# Mutating a minibinder against a flavin reductase-like protein

The target is a flavin reductase-like domain-containing protein from a Marinimicrobia bacterium, and the sequence used may be a single domain of it.

Target sequence: MNLAHKKTILRKIPNGLFITTAKAGKEATGAVISFVTQISIDPSYMAISIRKNSSFYTVAEKSEYLAIHLPSKEQQSMVASFFKIKDKSKNSINGYNFKWSEIGNPLLDDIPMILEVKIIEIIDKGDHPIFICEVINTILRQDLNMLTMANTTWHYGG

The binder is a helical miniprotein of 74 residues.

Starting design: GEDEDEEAEKEAMIEEDEMRYKFLINYFPENGIAPEYFEELYKKAMEKNDAKALEELIDSMVEALLEHRAKKKQ

The predicted pose of the binder on its target:
């Protein structure tokens, strides 16, 4: 197999740039996740693949719920800042305010579109195990075009 | 662990952090943060294939963005 062609072709598959948050004990945490897609319409299922051995994976594999945040095209700097979690308070991550949802997810105030999901199965294969999740709630603050990898110079995967 | 497993993990970490750097550095001029210091650190880390130096660089770049944002809000 030509490895350069493999990397080129796989990186053509469009991906969003998502901030996914979770409750870790009494604290909120999050990570930038790009391997996110809908895999069923009814029920509404998502597949979310999270890098094994990441700090976020350690939280997510023990979680019941996650919140998938869809940032707008204008929020690239916010997304970039979530490559690392540098600061947490009762109501902020990296200085970005959040509120706890009814089911206990941290919901970032500044993100226009959020899906709350319930983890129903984890398929531990490859270097990014697959979290099969059911959409259980939606937050629509503004109907905007989300940030995608094509909007940036960032590449991941391939 | 085996040296091959450790080297493979190191290369995966370097590739991930290289991509994070390329994303982060684009937002430094727009935020009034001179990129030259971080660009030099990146170059040195990549030349040495130094996964720890890259990780520390990403941490520092994120901290710089957050500190700059905090000052603007004051």

The site combines helix and loop residues of the target, including the stretch from Q76 to K86, the segment from T152 to G157, and R11, R51 and Y96. At the start, the binder's first helix lays M19, F23 and L24 against a surface that includes target F83 and W154, while binder E15 and E16 pair with target R11 and R51. The third helix runs past target K84, K86 and Y96.

All structures and binding effects here come from computation, not from laboratory measurement. Each step mutates the parent, meaning the best design so far, and is compared with it.

## Step 1: E to D at position 16, V to T at position 62

This pair is predicted to bind much worse, and the parent stays. Binder E16 forms a salt bridge with target R51 and rests on Y156, while binder V62 packs against target S81, K84 and K86. The variant has no reliable pose, but a shorter acid may fall short of R51, and threonine puts a hydroxyl into a packed spot.

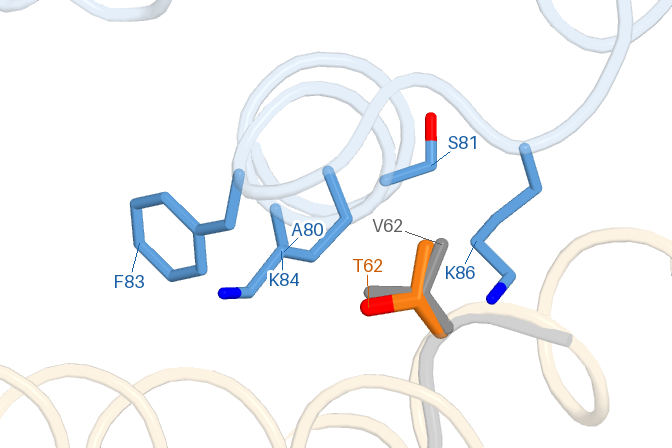
V to T at position 62 near target S81, K84 and K86, with the old side chain gray, the new one orange and target residues blue. Throughout, dashed lines are the polar contacts of just the one model drawn; a bond that most other predictions lack is treated as absent in the text.

## Step 2: D to Q at position 59, R to F at position 69

Predicted affinity is much lower, so neither mutation is kept. In the parent, D59 lies against target K84, and R69 hydrogen-bonds to the backbone of target G95 while touching Y96. Glutamine removes a negative charge beside a lysine, and phenylalanine cannot donate that bond. With no dependable model of the complex, either could be responsible.

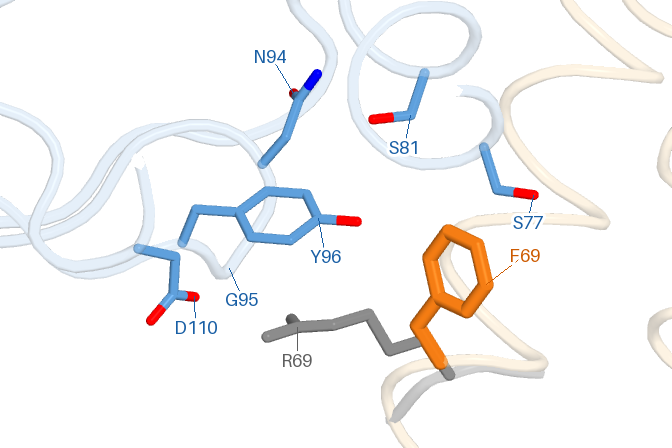
R to F at position 69, with target N94, G95 and Y96.

## Step 3: E to D at position 63, L to S at position 66

The variant is predicted to bind far worse and is dropped. Binder E63 only grazes target K86, whereas L66 packs against target S81, K86 and N94. Losing leucine's bulk seems the likelier cause, though the variant cannot be placed with confidence.

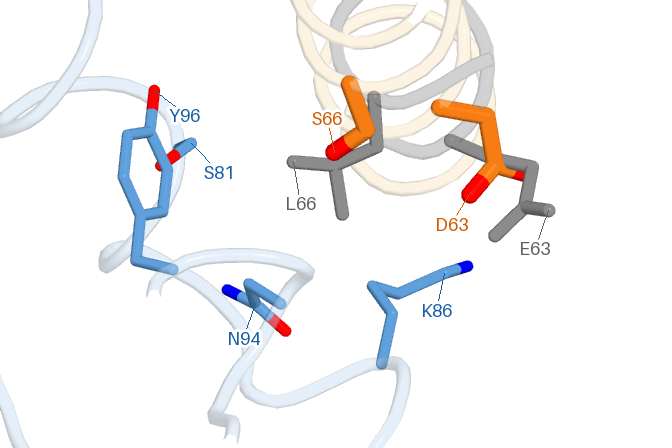
L to S at position 66 and E to D at position 63, with target S81, K86 and N94.

## Step 4: R to K at position 20, L to F at position 66

Predicted affinity is lower, and the parent stands. Binder K20 keeps arginine's contact with target F83 and adds a hydrogen bond to its backbone, but retains the positive charge that sat near target K84. F66 touches the same residues as leucine. New contacts appear along the first helix, while binder E15 loses target K7, L24 loses A80 and R69 loses G95, hinting at a less favorable seating.

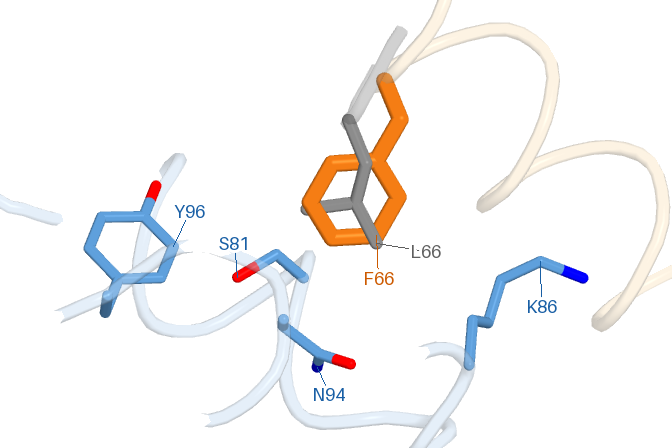
L to F at position 66, with target S81, K86 and N94.

## Step 5: K to L at position 22, I to E at position 58

These mutations are predicted to bind worse and are discarded. Binder K22 hardly reaches target T153, while I58 packs on target K84. An acid beside lysine looks attractive, but isoleucine may be serving the nonpolar stem of that side chain. No trustworthy pose is available to check this.

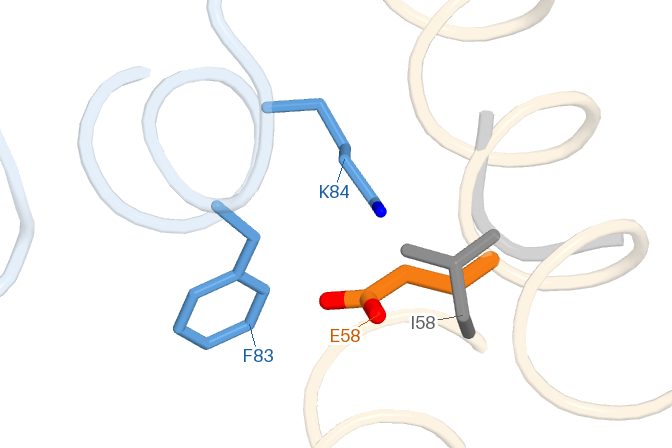
I to E at position 58, with target F83 and K84.

## Step 6: E to L at position 9, R to Q at position 20

This design is predicted to bind better and becomes the parent. Binder L9 packs on target N53, where glutamate had no steady partner. Q20 preserves the contact with target F83 without holding a positive charge near K84. Added packing and relieved repulsion could both contribute, even though binder L66 loses touch with target S81.

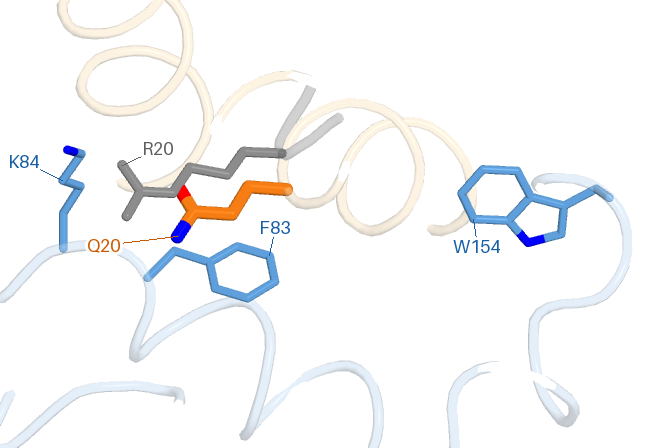
R to Q at position 20, with target F83, K84 and W154.

## Step 7: M to Q at position 13, Y to T at position 27, L to H at position 66

Predicted affinity is about the same, and the parent is retained. Binder Q13 stays on target R51 and adds a hydrogen bond to N53. T27 still touches target Q76 but loses tyrosine's hydrogen bond, and H66 trades target K86 for D87 while keeping N94. Binder E30 and N31 gain bonds to target S77, so gains and losses may cancel.

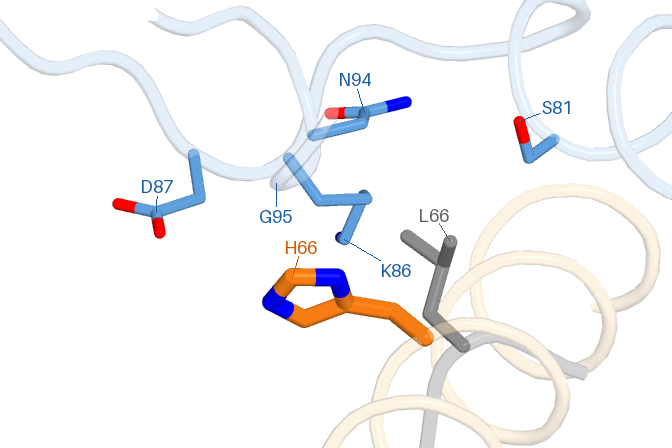
L to H at position 66, with target K86, D87 and N94.

## Step 8: Q to N at position 20, R to E at position 69

The pair is predicted to bind much worse and is set aside. Binder Q20 packs on target F83, which the shorter asparagine may struggle to reach. R69, now packing on and hydrogen-bonding to target Y96, has its charge reversed. The variant lacks a credible pose, and the two effects cannot be separated.

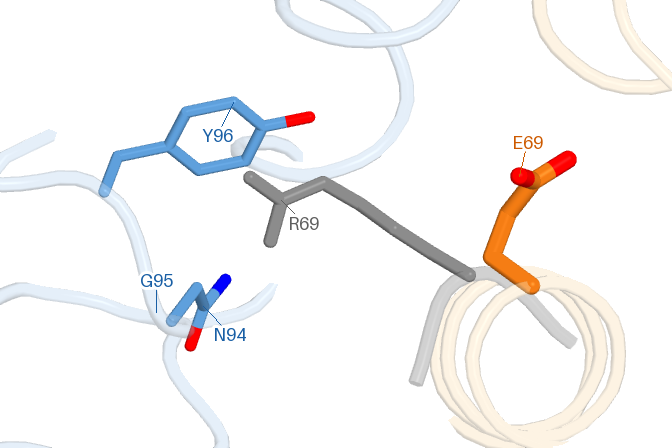
R to E at position 69 near target N94, G95 and Y96, with the variant laid onto the parent's pose.

## Step 9: N to W at position 26, R to L at position 69

Predicted binding is essentially unchanged, so the parent stays. Binder N26 has no steady contact in this parent, and tryptophan merely brushes target N151. L69 gives up the hydrogen bond to target Y96 and most of the packing, while binder Y27 loses its bond to target Q76 and touches S77. Arginine at 69 thus appears dispensable here.

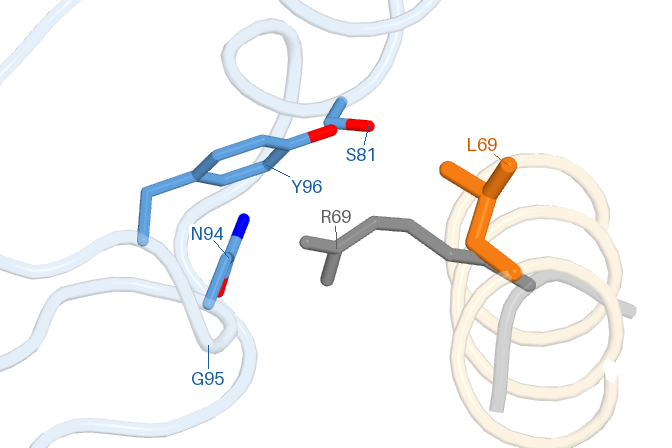
R to L at position 69, with target S81 and Y96.

## Step 10: K to H at position 22, E to D at position 63

Predicted affinity is higher, and both mutations carry forward. Binder H22 packs on target W154, which lysine only skimmed, and binder E18 joins it there. D63 keeps the salt bridge to target K86 with less packing. The added cover on the tryptophan is the more plausible gain. Tolerance of D63 also points to S66 as the problem in step 3.

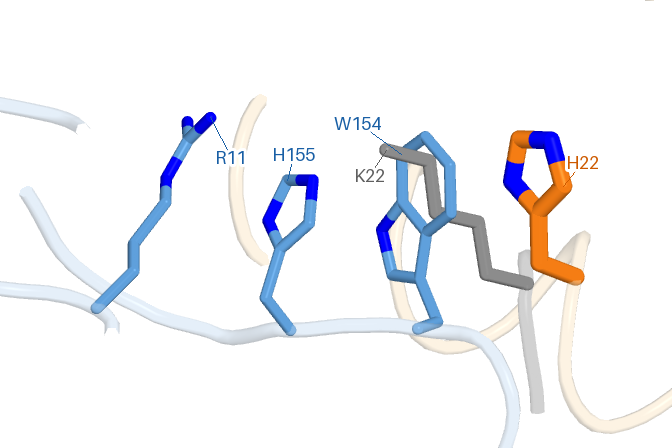
K to H at position 22, with target W154 and H155.

## Step 11: F to Q at position 23, L to V at position 65

This variant is predicted to bind worse and is not kept. Binder F23 nestles among target L17, Q76, V79, A80, F83 and T152, whereas glutamine reaches only F83 and T152. V65 loses leucine's packing on target A80, and binder M19 loses target M149. Both mutations remove nonpolar bulk, probably leaving this surface poorly filled.

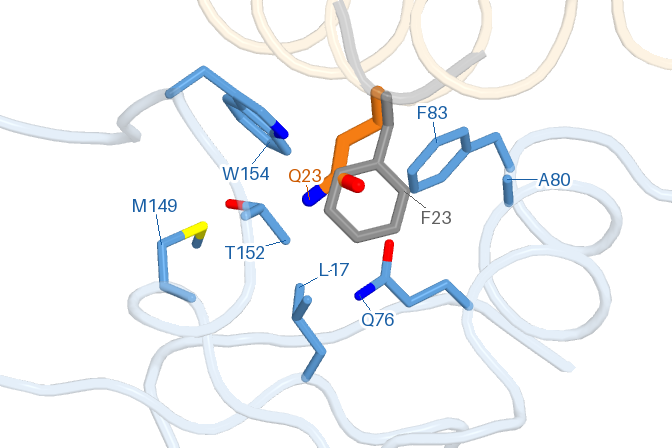
F to Q at position 23, with target L17, Q76, A80, F83 and T152.

## Step 12: M to A at position 13, D to S at position 59

The design is predicted to bind better and takes over as parent. Binder S59 replaces aspartate's salt bridge to target K86 with hydrogen bonds, including a backbone one, and binder D63 now packs on that lysine too. A13 largely withdraws from target R51. Binder D17 replaces E55 as the partner of target K84, and L9 leaves target N53. Smaller side chains may let the helices settle more comfortably.

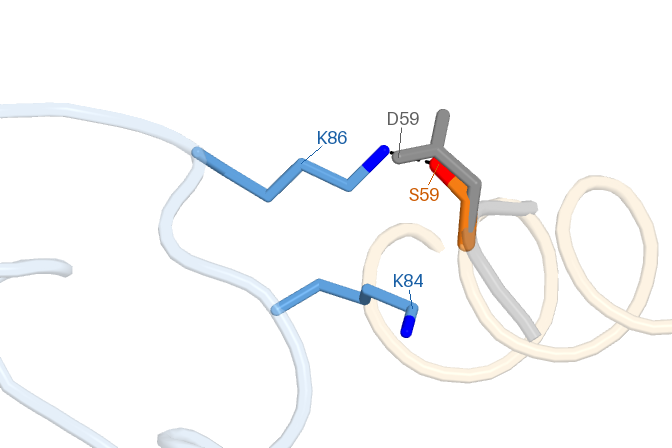
D to S at position 59, with target K84 and K86.

## Step 13: A to Y at position 12, E to F at position 15

Predicted affinity is far lower, and the parent remains. Binder A12 fits against target R51 and D127, but tyrosine makes only glancing contact with F35 and D127, suggesting it is too large. F15 packs on target R11 and Y156, yet loses glutamate's salt bridge to R11 and hydrogen bond to the G157 backbone. Binder E16 also slips off target Y156.

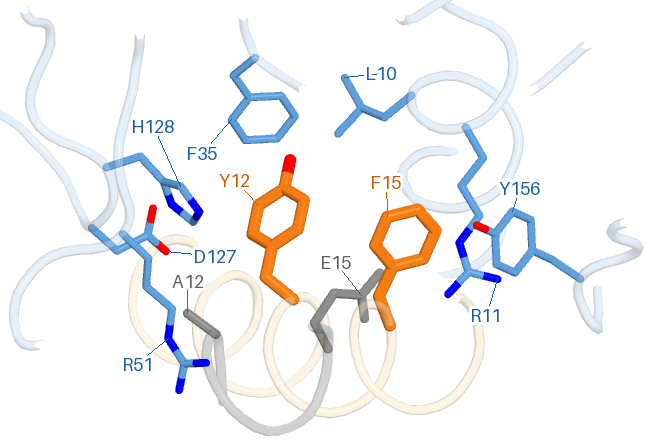
E to F at position 15 and A to Y at position 12, with target R11, R51, D127 and Y156.

## Step 14: A to M at position 13, H to F at position 22, N to Q at position 26

Together these are predicted to bind much worse and are dropped. Binder M13 regains packing on target R51, and Q26 keeps the hydrogen bond to target T153 that N26 makes in this parent. F22 leaves target W154 and scarcely touches T153. That loss, and the broken salt bridge from binder D17 to target K84, may contribute but do not clearly account for so large a fall.

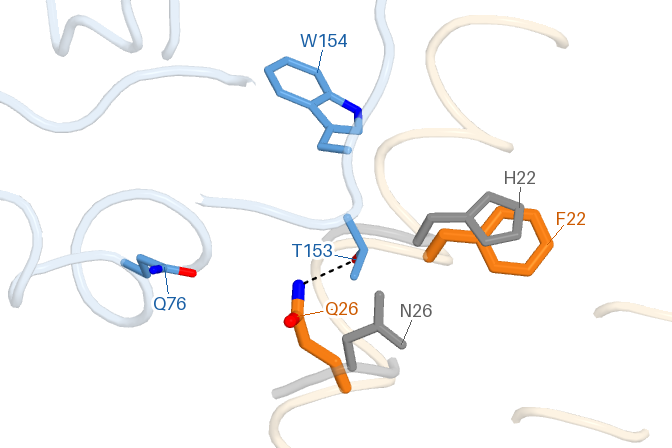
N to Q at position 26 and H to F at position 22, with target T153 and W154.

## Step 15: M to F at position 19, E to D at position 55, R to E at position 69

This combination is predicted to bind better and is the new parent. Binder M19 touched target W154 and Y156; F19 keeps these and extends to L17, F83 and M149, a nonpolar cluster well suited to a ring. D55 forms a salt bridge with target K84, while E69 mostly lets go of target Y96. Binder E15 and D17 lose their salt bridges. F19 is the likeliest contributor, though it is not tested alone, and tolerance of E69 shifts suspicion in step 8 toward N20.

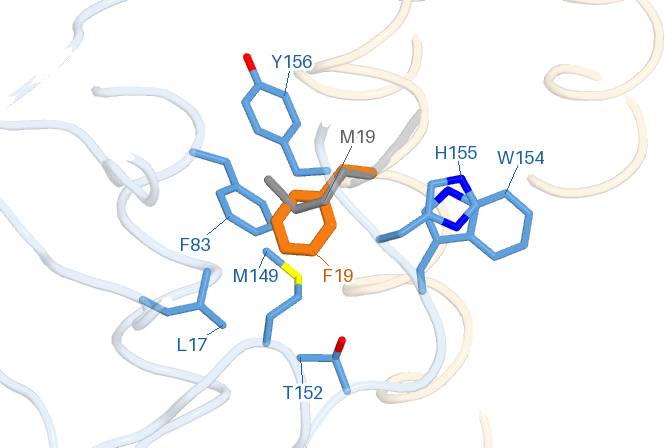
M to F at position 19, with target L17, F83, M149, W154 and Y156.

## Step 16: F to I at position 19, L to A at position 24

Predicted affinity is much lower, so the parent holds. Binder I19 touches only target H155 and Y156, abandoning L17, F83, M149 and W154. A24 barely reaches target F83, where leucine packed, and binder N26 loses its bond to target T153. Stripping nonpolar surface from around F83 probably explains the drop.

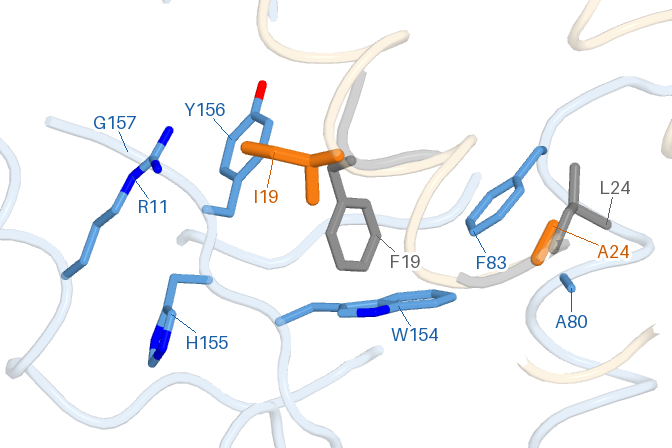
F to I at position 19 and L to A at position 24, with target F83, W154, H155 and Y156.

## Step 17: A to M at position 13, E to Y at position 15

The variant is predicted to bind worse and is discarded. Binder M13 again packs on target R51. Y15 keeps glutamate's contacts with target Y156 and G157 and adds a hydrogen bond to R11, while binder L9 shifts from target K52 to N53. The contacts do not explain the loss, although removing an acid near R11 may matter.

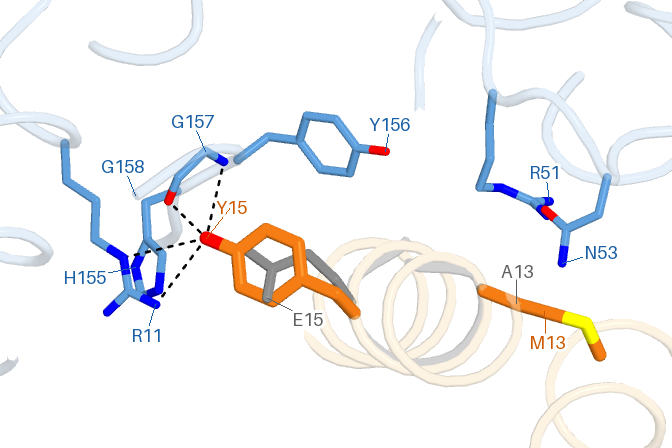
E to Y at position 15 and A to M at position 13, with target R11, R51, Y156 and G157.

## Step 18: I to V at position 25, Y to W at position 27

Predicted affinity shows no real change, and the parent is kept. Neither residue at binder position 25 steadily contacts the target. W27 packs on target S77, which tyrosine only grazed, and binder D17 regains target K84. Positions 25 and 27 appear peripheral.

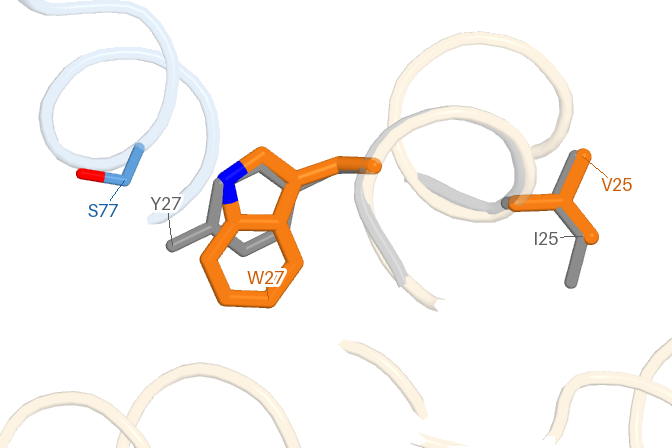
Y to W at position 27 and I to V at position 25, with target S77.

## The final design

The best design is the one from step 15, which also carries the mutations of steps 6, 10 and 12. It is predicted to bind far better than the start, and its interface is modelled with confidence.

Final sequence: GEDEDEEALKEAAIEEDEFQYHFLINYFPENGIAPEYFEELYKKAMEKNDAKALDELISSMVDALLEHEAKKKQ

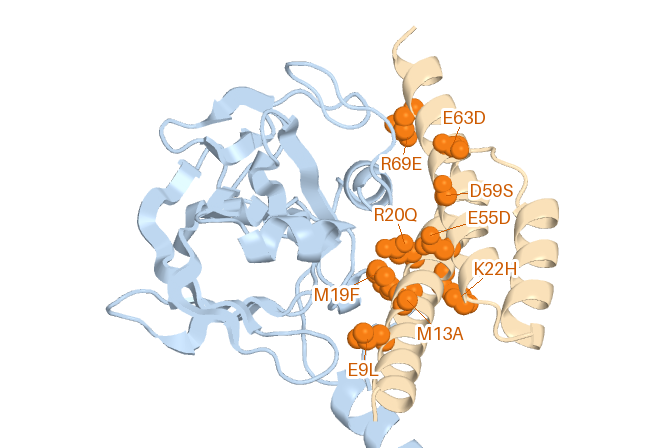
The final complex, with the target pale blue, the binder pale orange and side chains that differ from the start as orange spheres.

## What the target wants

Since mutations always came in groups, these preferences are inferences. The predictions favor a nonpolar core on the binder's first helix, with F19, F23 and L24 gathered around target F83 and H22 against target W154. Position 20 does best with neutral glutamine, which reaches F83 without repelling K84. Nearby, the favored designs have leucine at 9, alanine at 12 and 13, and glutamate at 15 and 16, the last paired with target R51.

On the third helix, the predictions favor surrounding target K84 and K86 with both polar and nonpolar partners. Binder D55 and D63 supply salt bridges, S59 hydrogen-bonds, and I58, V62 and L66 pack against the lysines, with L65 on target A80 and S81. Binder positions 25, 27 and 69 look more permissive.

The changes to avoid are those seen in designs with lower predicted affinity: smaller side chains at 16, 19, 23, 24 or 66, polar ones at 58 or 62, aromatics at 12 or 15, and a return to methionine at 13.